The target was a cupin domain-containing protein.

Target sequence: MPEPHHEAVELEKILEEARAAGDRWREFLRAGMFSAGVYRLSAGETDDQTPHAEDEIYYVLAGRAELEVEGKRRAVEPGSIAFVAKLAEHRFVDIAEDLELLVIFAPPET

Starting minibinder sequence: SDYEEALRAALRAFIQAVENYLKKKNSGDDDEDDDDDDEDLRRLERDIETAGEALMQALEDFLAES

The two are predicted to dock like this:
């Protein structure tokens, strides 16, 4: 039953800081094998990312949208995990609710 | 699938390791016990690296099955 005490309290603080600063992207970890940050997009916003040199994992913390990867769309919602291979064209589209995402790059984003 | 469950478990473990590190880092606004805090932070960083390696392995396993 229990809702957990699994809450990501420190991650939420990072999100609060990013919201206050107006940051779309805020990296908070850089390790030898990977980096991580939070990515924020407002409902209705255009996401015009360019392909990254690194593989990515997205974990949806809040919001609802579709993720388009190489022209194929899938719905995402809180708890969704998506993998985007390096050099793949991708963007979030049809953002219905403000998105907040954990993003993990492997290797660290350059 | 079992591989997707393993991937989600590895991701959760990674997030927990990051939370532990950030919690320690952010609670150290006081200077009186820096030596112990530094050792704890280094251990927690190693925990993040270990969890990250497991996450990357779980990802590779998941992709190999897909």
């Amino acid at each position: 039953m229990p809702e957990p005490h699994h809450e990501a309290v420190e991650l939420e603080k990072i999100l609060e800081e990013a919201r206050a600063a107006g940051d779309r992207w805020r990296e908070f970890l850089r390790a030898g094998m990977f980096s991580a940050g939070v990515y924020r997009l407002s409902a209705g916003e255009t996401d015009d990312q360019t392909p990254h040199a690194e593989d990515e994992i997205y974990y949806v913390l809040a919001g609802r949208a579709e993720l388009e990867v190489e022209g194929k769309r899938r719905a995402v919602e809180p708890g969704s995990i998506a993998f985007v291979a390096k050099l793949a064209e991708h963007r979030f589209v049809d953002i219905a609710e403000d998105l907040e995402l954990l993003v993990i790059f492997a290797p660290p984003e350059t | 699938s079992d591989y997707e469950e393993a991937l989600r478990a590895a991701l959760r473990a990674f997030i927990q390791a990051v939370e532990n590190y950030l919690k320690k880092k952010n609670s150290g606004d006081d200077d009186e016990d820096d030596d112990d805090d530094d050792e704890d932070l280094r251990r927690l960083e190693r925990d993040i690296e270990t969890a990250g390696e497991a996450l990357m392995q779980a990802l590779e396993d998941f992709l190999a099955e897909s």

All structures were computed rather than measured, as was every verdict on whether a replacement strengthened, weakened or maintained binding.

The first mutant changed binder isoleucine 48 to glycine, and the predicted change in binding was a decrease. Ile48, in the second helix, had rested against target Leu29, whereas the mutant could not be placed reliably on the target. Glycine has no side chain and favors flexible backbones, so it may have unsettled the helix as well as removing the contact.

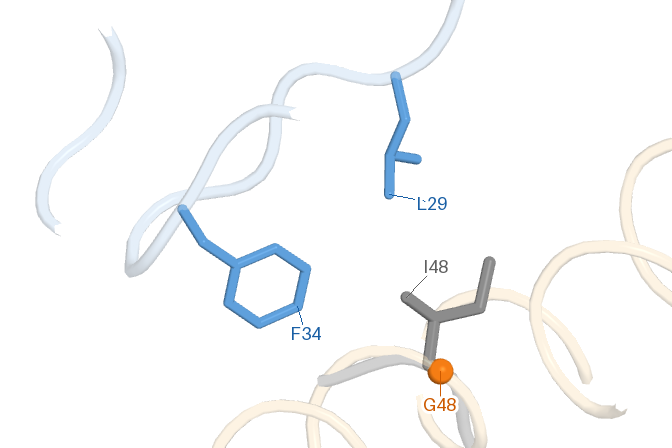
Isoleucine 48 to glycine, overlaid on the earlier pose near target Leu29 and Phe34, with the old side chain gray, the new residue orange and target residues blue. These views use one predicted model apiece and draw its polar contacts as dashes; the text follows the consensus of the predictions, so the two can differ.

With arginine 8 to phenylalanine and leucine 59 to tryptophan, the complex was predicted to form less readily. Arg8, in the first helix, had hydrogen-bonded to the backbone of target Gly79 and lain against Ile81, while Leu59, in the second, had met target Ile57 and Phe83. The mutant's binding position was uncertain. Loss of the hydrogen bond or crowding by tryptophan could each have been responsible.

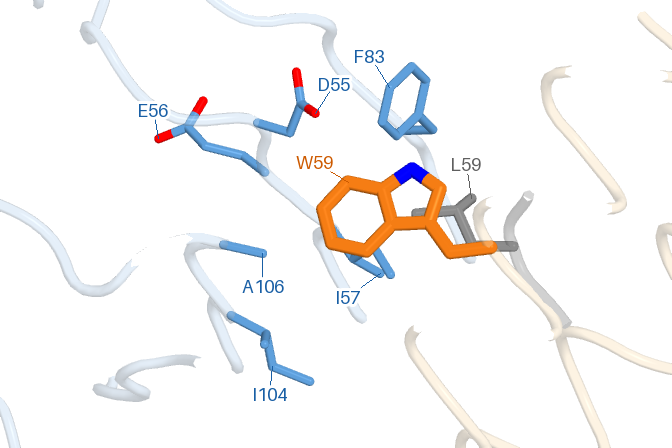
Leucine 59 to tryptophan, with target Ile57, Phe83, Ile104 and Ala106.

By the model's reckoning, the glutamate 19 to leucine mutant was a weaker binder than the current lead, still the starting design. Glu19, in the first helix, had hydrogen-bonded to the backbone of target Val9, Glu10 and Leu11. No dependable complex emerged with leucine, which cannot form such bonds. They apparently mattered more than relieving the like-charge approach between binder Glu19 and target Glu10.

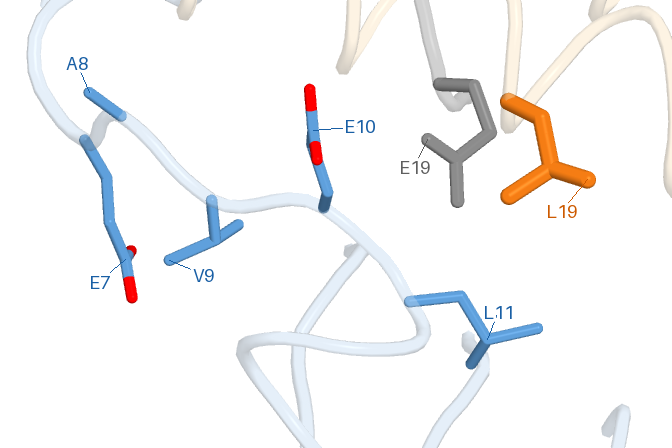
Glutamate 19 to leucine, beside target residues Glu7 to Leu11.

The predicted effect of tyrosine 21 to tryptophan on binding was a large improvement. Tyr21, in the first helix, had made no consistent contact, but Trp21 reached target Phe28 and Leu29, and neighboring binder Leu22 gained contacts with target Ile14 and Phe28. The larger ring system probably covered a hydrophobic patch that tyrosine had left open. This mutant became the current lead.

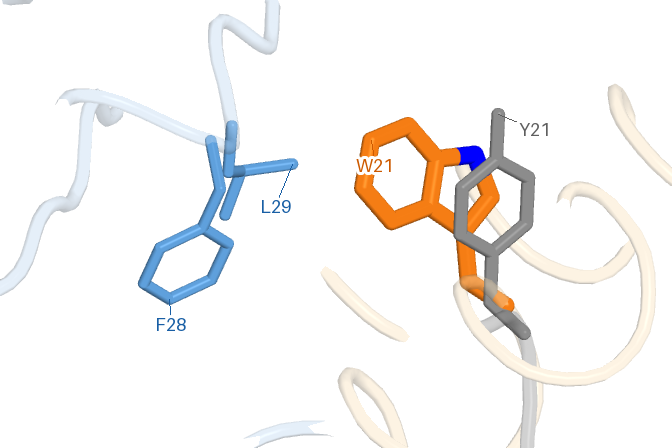
Tyrosine 21 to tryptophan, with target Phe28 and Leu29.

For leucine 11 to tyrosine together with valine 18 to histidine, the computed change in binding was a large decrease. Both sites lay in the first helix, Leu11 against target Tyr59 and Ile81, and Val18 against target Phe28. The model found no convincing arrangement for the mutant. Larger, more polar rings probably suited these hydrophobic sites poorly, although their separate effects were unresolved.

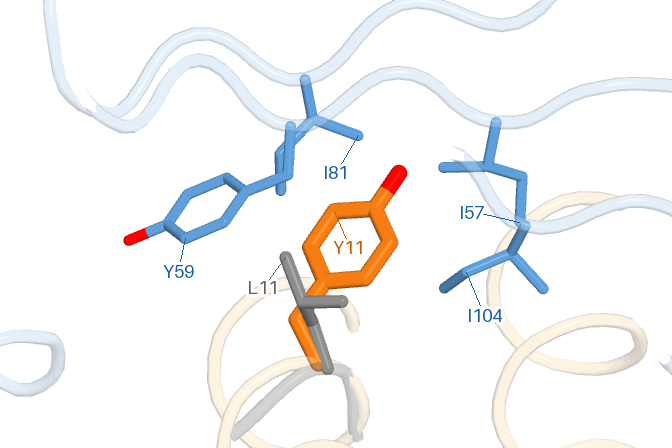
Leucine 11 to tyrosine, overlaid on the earlier pose near target Ile57, Tyr59, Ile81 and Ile104.

After glutamate 19 to arginine, the complex was expected to form far less readily. Charge alone might have favored arginine near target Glu10, yet the mutant had no well-defined position. Backbone amide groups at the start of a helix, as at target Val9 to Leu11, prefer a hydrogen-bond acceptor. Glutamate could presumably cap this helix, whereas neither arginine nor leucine could.

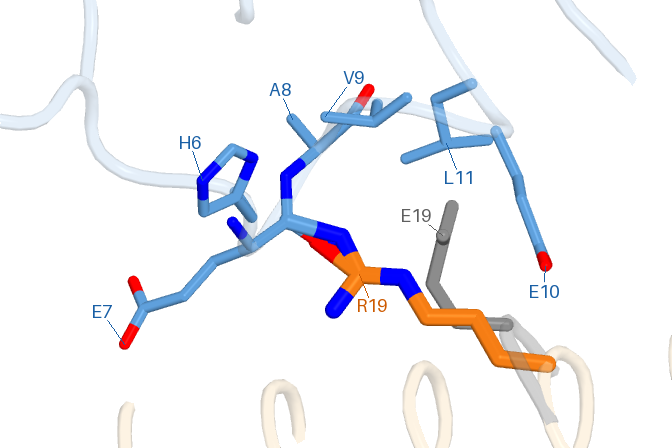
Glutamate 19 to arginine, beside target residues His6 to Leu11.

The glycine 52 to phenylalanine mutant was modelled as about as good a binder as the current lead. Gly52, in the second helix, had only grazed target Phe34, while Phe52 contacted Met33, Phe34, Ile104 and Ala106. However, binder Met56 lost its contacts with target Phe34 and Ala106, and binder Glu49 lost its hydrogen bond to the target Met33 backbone. Gains and losses appeared to cancel, and the replacement was not adopted here.

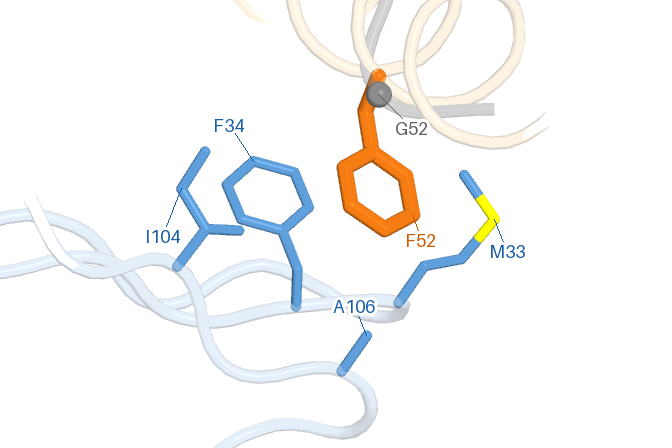
Glycine 52 to phenylalanine, with target Met33, Phe34, Ile104 and Ala106.

The computed effect of asparagine 26 to arginine was roughly neutral. Asn26, at the end of the first helix, had hydrogen-bonded to target Glu10, and Arg26 instead formed a salt bridge with target Glu17. One polar link had seemingly been traded for another of similar value, and the current lead was unchanged.

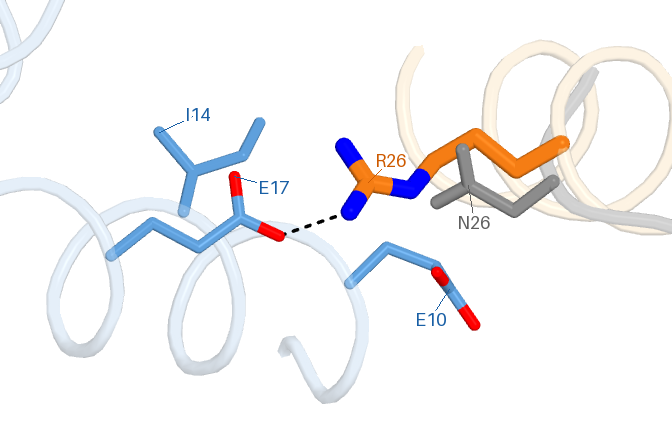
Asparagine 26 to arginine, with target Glu10, Ile14 and Glu17.

For asparagine 26 to serine, the predicted change in binding was a large decrease. Ser26 held no lasting contact with the target. Binder Leu22 also left target Phe28, and binder Leu7 left target Ile81. Serine was probably too short to reach the glutamates available to asparagine and arginine.

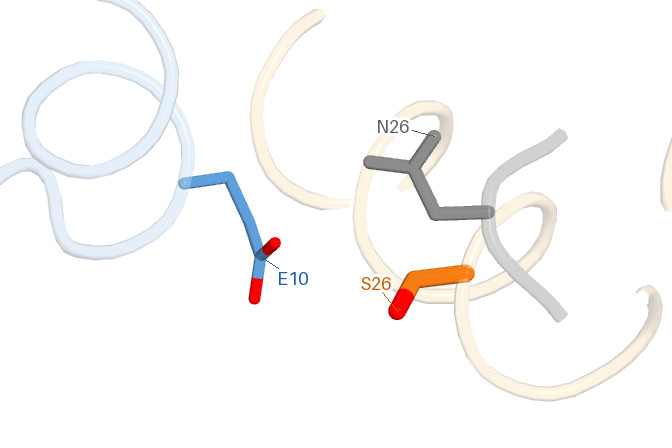
Asparagine 26 to serine, with target Glu10.

With isoleucine 48 to threonine and glutamate 49 to arginine, the complex was predicted to form much less readily. Thr48 only brushed target Leu29. Glu49 had hydrogen-bonded to the backbone of the target loop at Gly32 and Met33, whereas Arg49 lay against Leu29 and bonded to the Arg30 backbone. Binder Phe14 gained contacts, but binder Leu22, Leu55 and Met56 lost some. Release of the loop may have contributed, though neither replacement was tested alone.

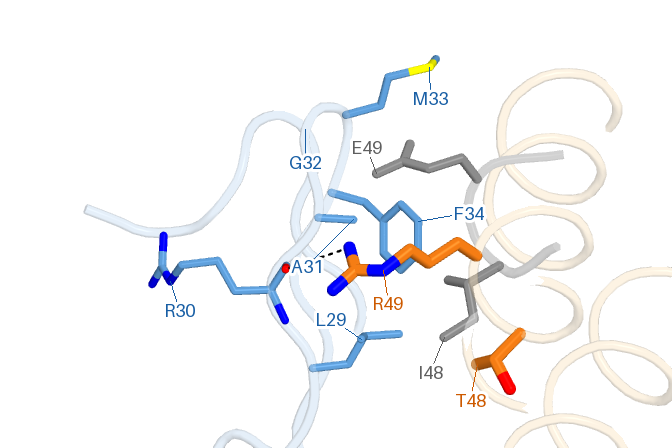
Isoleucine 48 to threonine and glutamate 49 to arginine, beside target residues Leu29 to Phe34.

By the model's estimate, the arginine 8 to tryptophan mutant was a far weaker binder than the current lead. It could not be positioned with confidence. As with phenylalanine earlier, an aromatic ring was probably a poor substitute for a long, flexible donor that could both lie along target Ile81 and reach the Gly79 backbone.

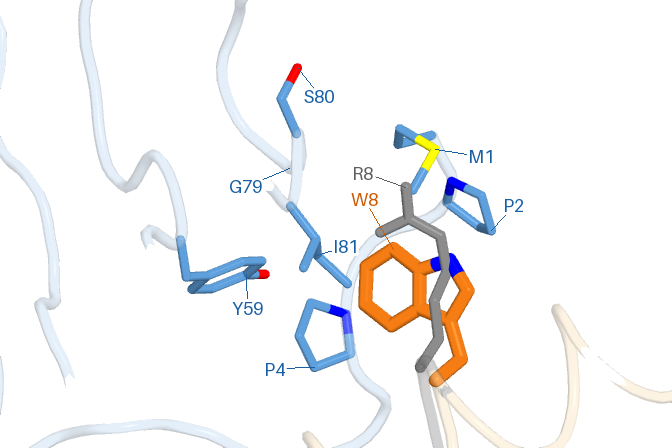
Arginine 8 to tryptophan, with target Tyr59, Gly79, Ser80 and Ile81.

The predicted effect of arginine 12 to tyrosine on binding was a large reduction. Arg12, in the first helix, had lacked a stable partner. Tyr12 made only glancing contact with target Glu3, Pro4 and Tyr59, and the binder shifted on the target. The contacts did not explain the size of the loss.

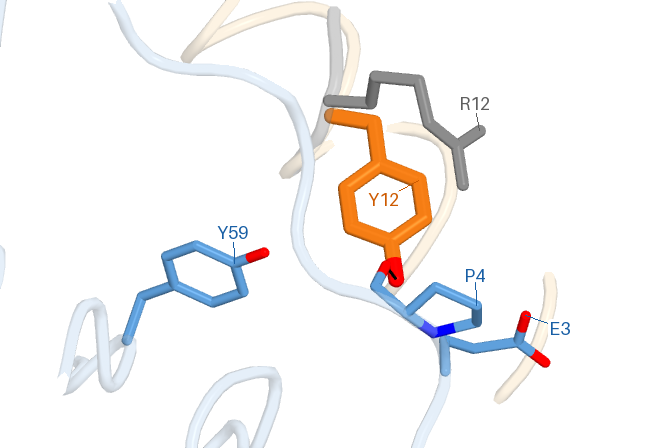
Arginine 12 to tyrosine, with target Glu3, Pro4 and Tyr59.

For arginine 8 to asparagine combined with methionine 56 to tyrosine, the computed change in binding was a large decrease. Met56, in the second helix, had contacted target Phe34 and Ala106, and the mutant yielded no trustworthy complex. Asparagine may have been too short to reach target Gly79, or tyrosine too rigid for the methionine site.

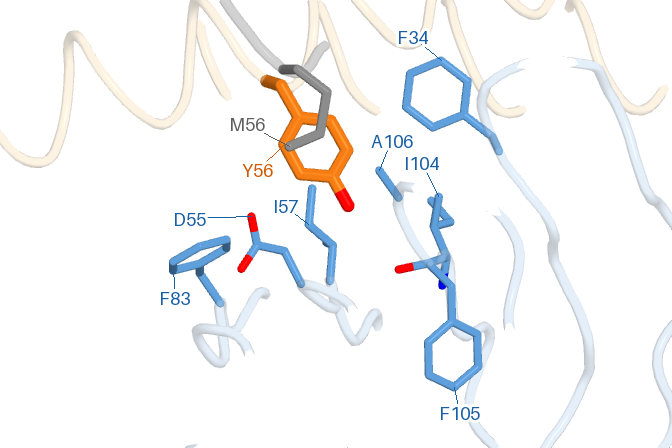
Methionine 56 to tyrosine, with target Phe34, Ile57, Phe83 and Ala106.

After glutamate 19 to valine and leucine 59 to isoleucine, the complex was expected to form far less readily. The binder's placement was again uncertain. Valine could not hydrogen-bond to the target backbone at Val9 to Leu11, consistent with the other replacements of Glu19. Any contribution from reshaping the contact with target Ile57 and Phe83 could not be separated.

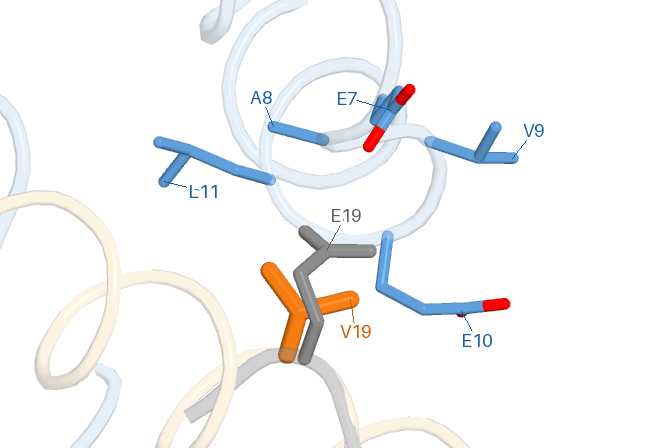
Glutamate 19 to valine, overlaid on the earlier pose beside target residues Glu7 to Leu11.

The leucine 11 to isoleucine mutant was modelled as a much weaker binder than the current lead. Although size and hydrophobicity were conserved, it found no reliable position. The site against target Tyr59 and Ile81 therefore seemed sensitive to shape. Isoleucine branches closer to the backbone, which may have spoiled the fit or strained the helix.

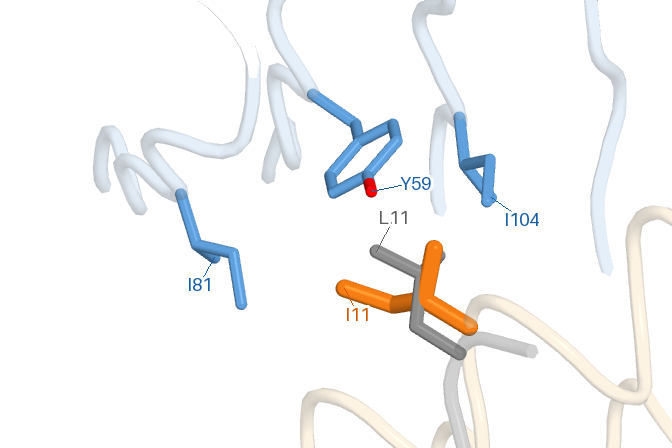
Leucine 11 to isoleucine, with target Tyr59, Ile81 and Ile104.

The predicted effect of isoleucine 48 to alanine on binding was an improvement. Ala48 touched target Leu29 and Phe34 only lightly, but binder Phe14 gained contacts with target Leu29, Phe34 and Ala36. This came despite the loss of binder Glu49's hydrogen bonds to the target loop and of binder Leu22's contact with target Phe28. Alanine may have let Phe14 settle closer while supporting the helix better than glycine or threonine. This mutant, which retained Trp21, became the current lead.

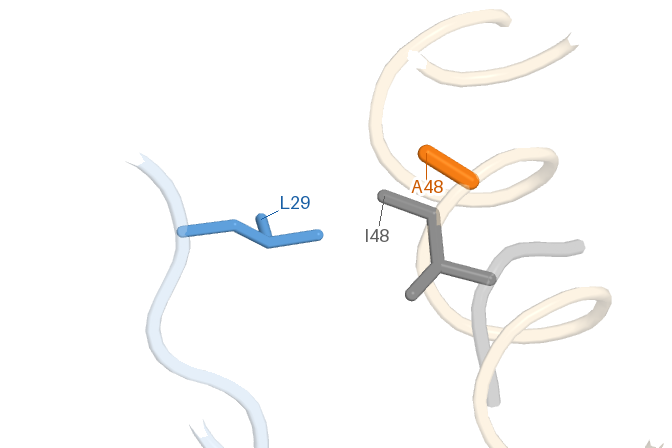
Isoleucine 48 to alanine, with target Leu29.

For asparagine 26 to arginine together with glycine 52 to phenylalanine, the computed change in binding was an increase. Arg26 exchanged the hydrogen bond to target Glu10 for salt bridges with both Glu10 and Glu17, and Phe52 filled the space against target Met33, Phe34, Ile104 and Ala106. The binder shifted, bringing its Val18, Trp21 and Leu22 onto target Leu29, Ala31 and Phe28, respectively, while its Phe14 gave up several contacts. Each replacement had been neutral alone when Ile48 was present, so the gain may have depended on their pairing, on Ala48, or on both. The two were carried forward in the new current lead.

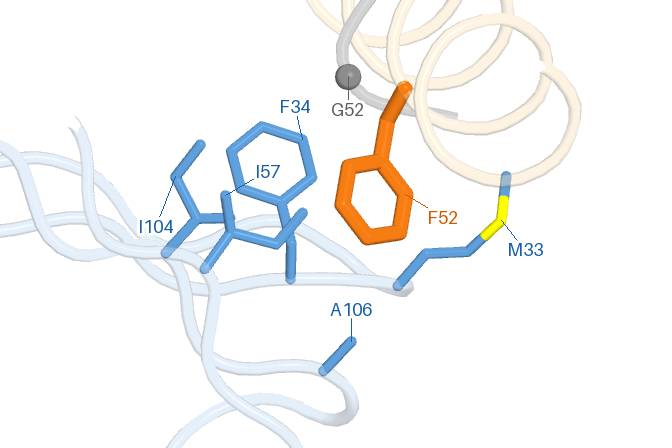
Glycine 52 to phenylalanine, with target Met33, Phe34, Ile57, Ile104 and Ala106.

With lysine 24 to glutamine, the complex was predicted to form about as readily. Neither residue at this first-helix position engaged the target consistently, which probably explained the indifference. Lys24 was kept.

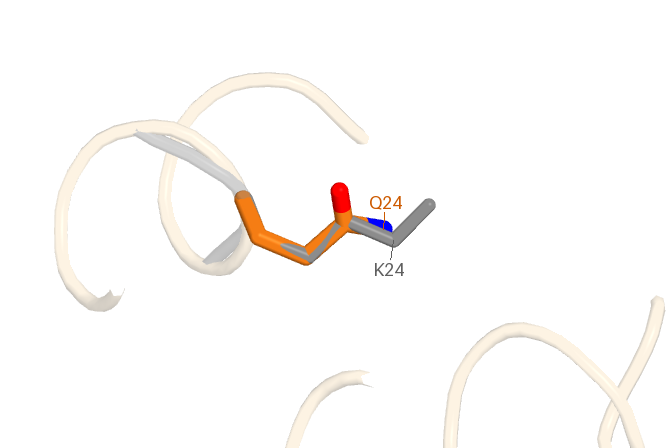
Lysine 24 to glutamine, with no target residue close enough to be drawn.

The best design overall carried tyrosine 21 to tryptophan, asparagine 26 to arginine, isoleucine 48 to alanine and glycine 52 to phenylalanine. It was predicted to bind far better than the starting design, with a confidently modelled interface.

Final sequence: SDYEEALRAALRAFIQAVENWLKKKRSGDDDEDDDDDDEDLRRLERDAETAFEALMQALEDFLAES

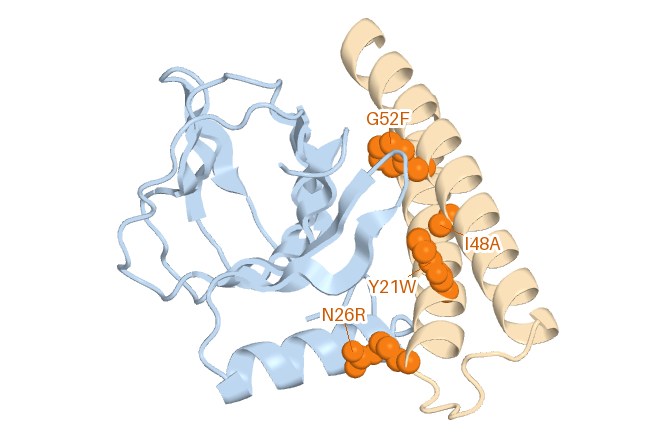
The final complex, with the target pale blue, the binder pale orange and the side chains that differ from the start as orange spheres.

The predictions favored a binder whose two helices covered the target's hydrophobic strands with closely fitted side chains. On the first helix, these were Leu11 against target Tyr59 and Ile81, Phe14 against Phe34 and Ile104, Ile15 against Tyr59 and Leu102, and Val18, a large aromatic Trp21 and Leu22 around Phe28 and Leu29. On the second, a small, helix-forming Ala48 accompanied a bulky Phe52 against target Met33, Phe34, Ile104 and Ala106, while Leu55, Met56, Leu59 and Leu63 covered target Ile57 and Phe83.

Around this core, the predictions favored a long donor at binder position 8 for the target Gly79 backbone, an acidic acceptor at 19 for the backbone of target Val9 to Leu11, and a polar side chain at 26 long enough to reach target Glu10 or Glu17. Binder Glu49 also bonded to the target's Gly32 and Met33 backbone in the final design, although those bonds had proved dispensable in one improved mutant. The predictions disfavored replacing Arg8 or Glu19, reshaping Leu11, and placing tyrosine at 12, serine at 26 or glycine at 48.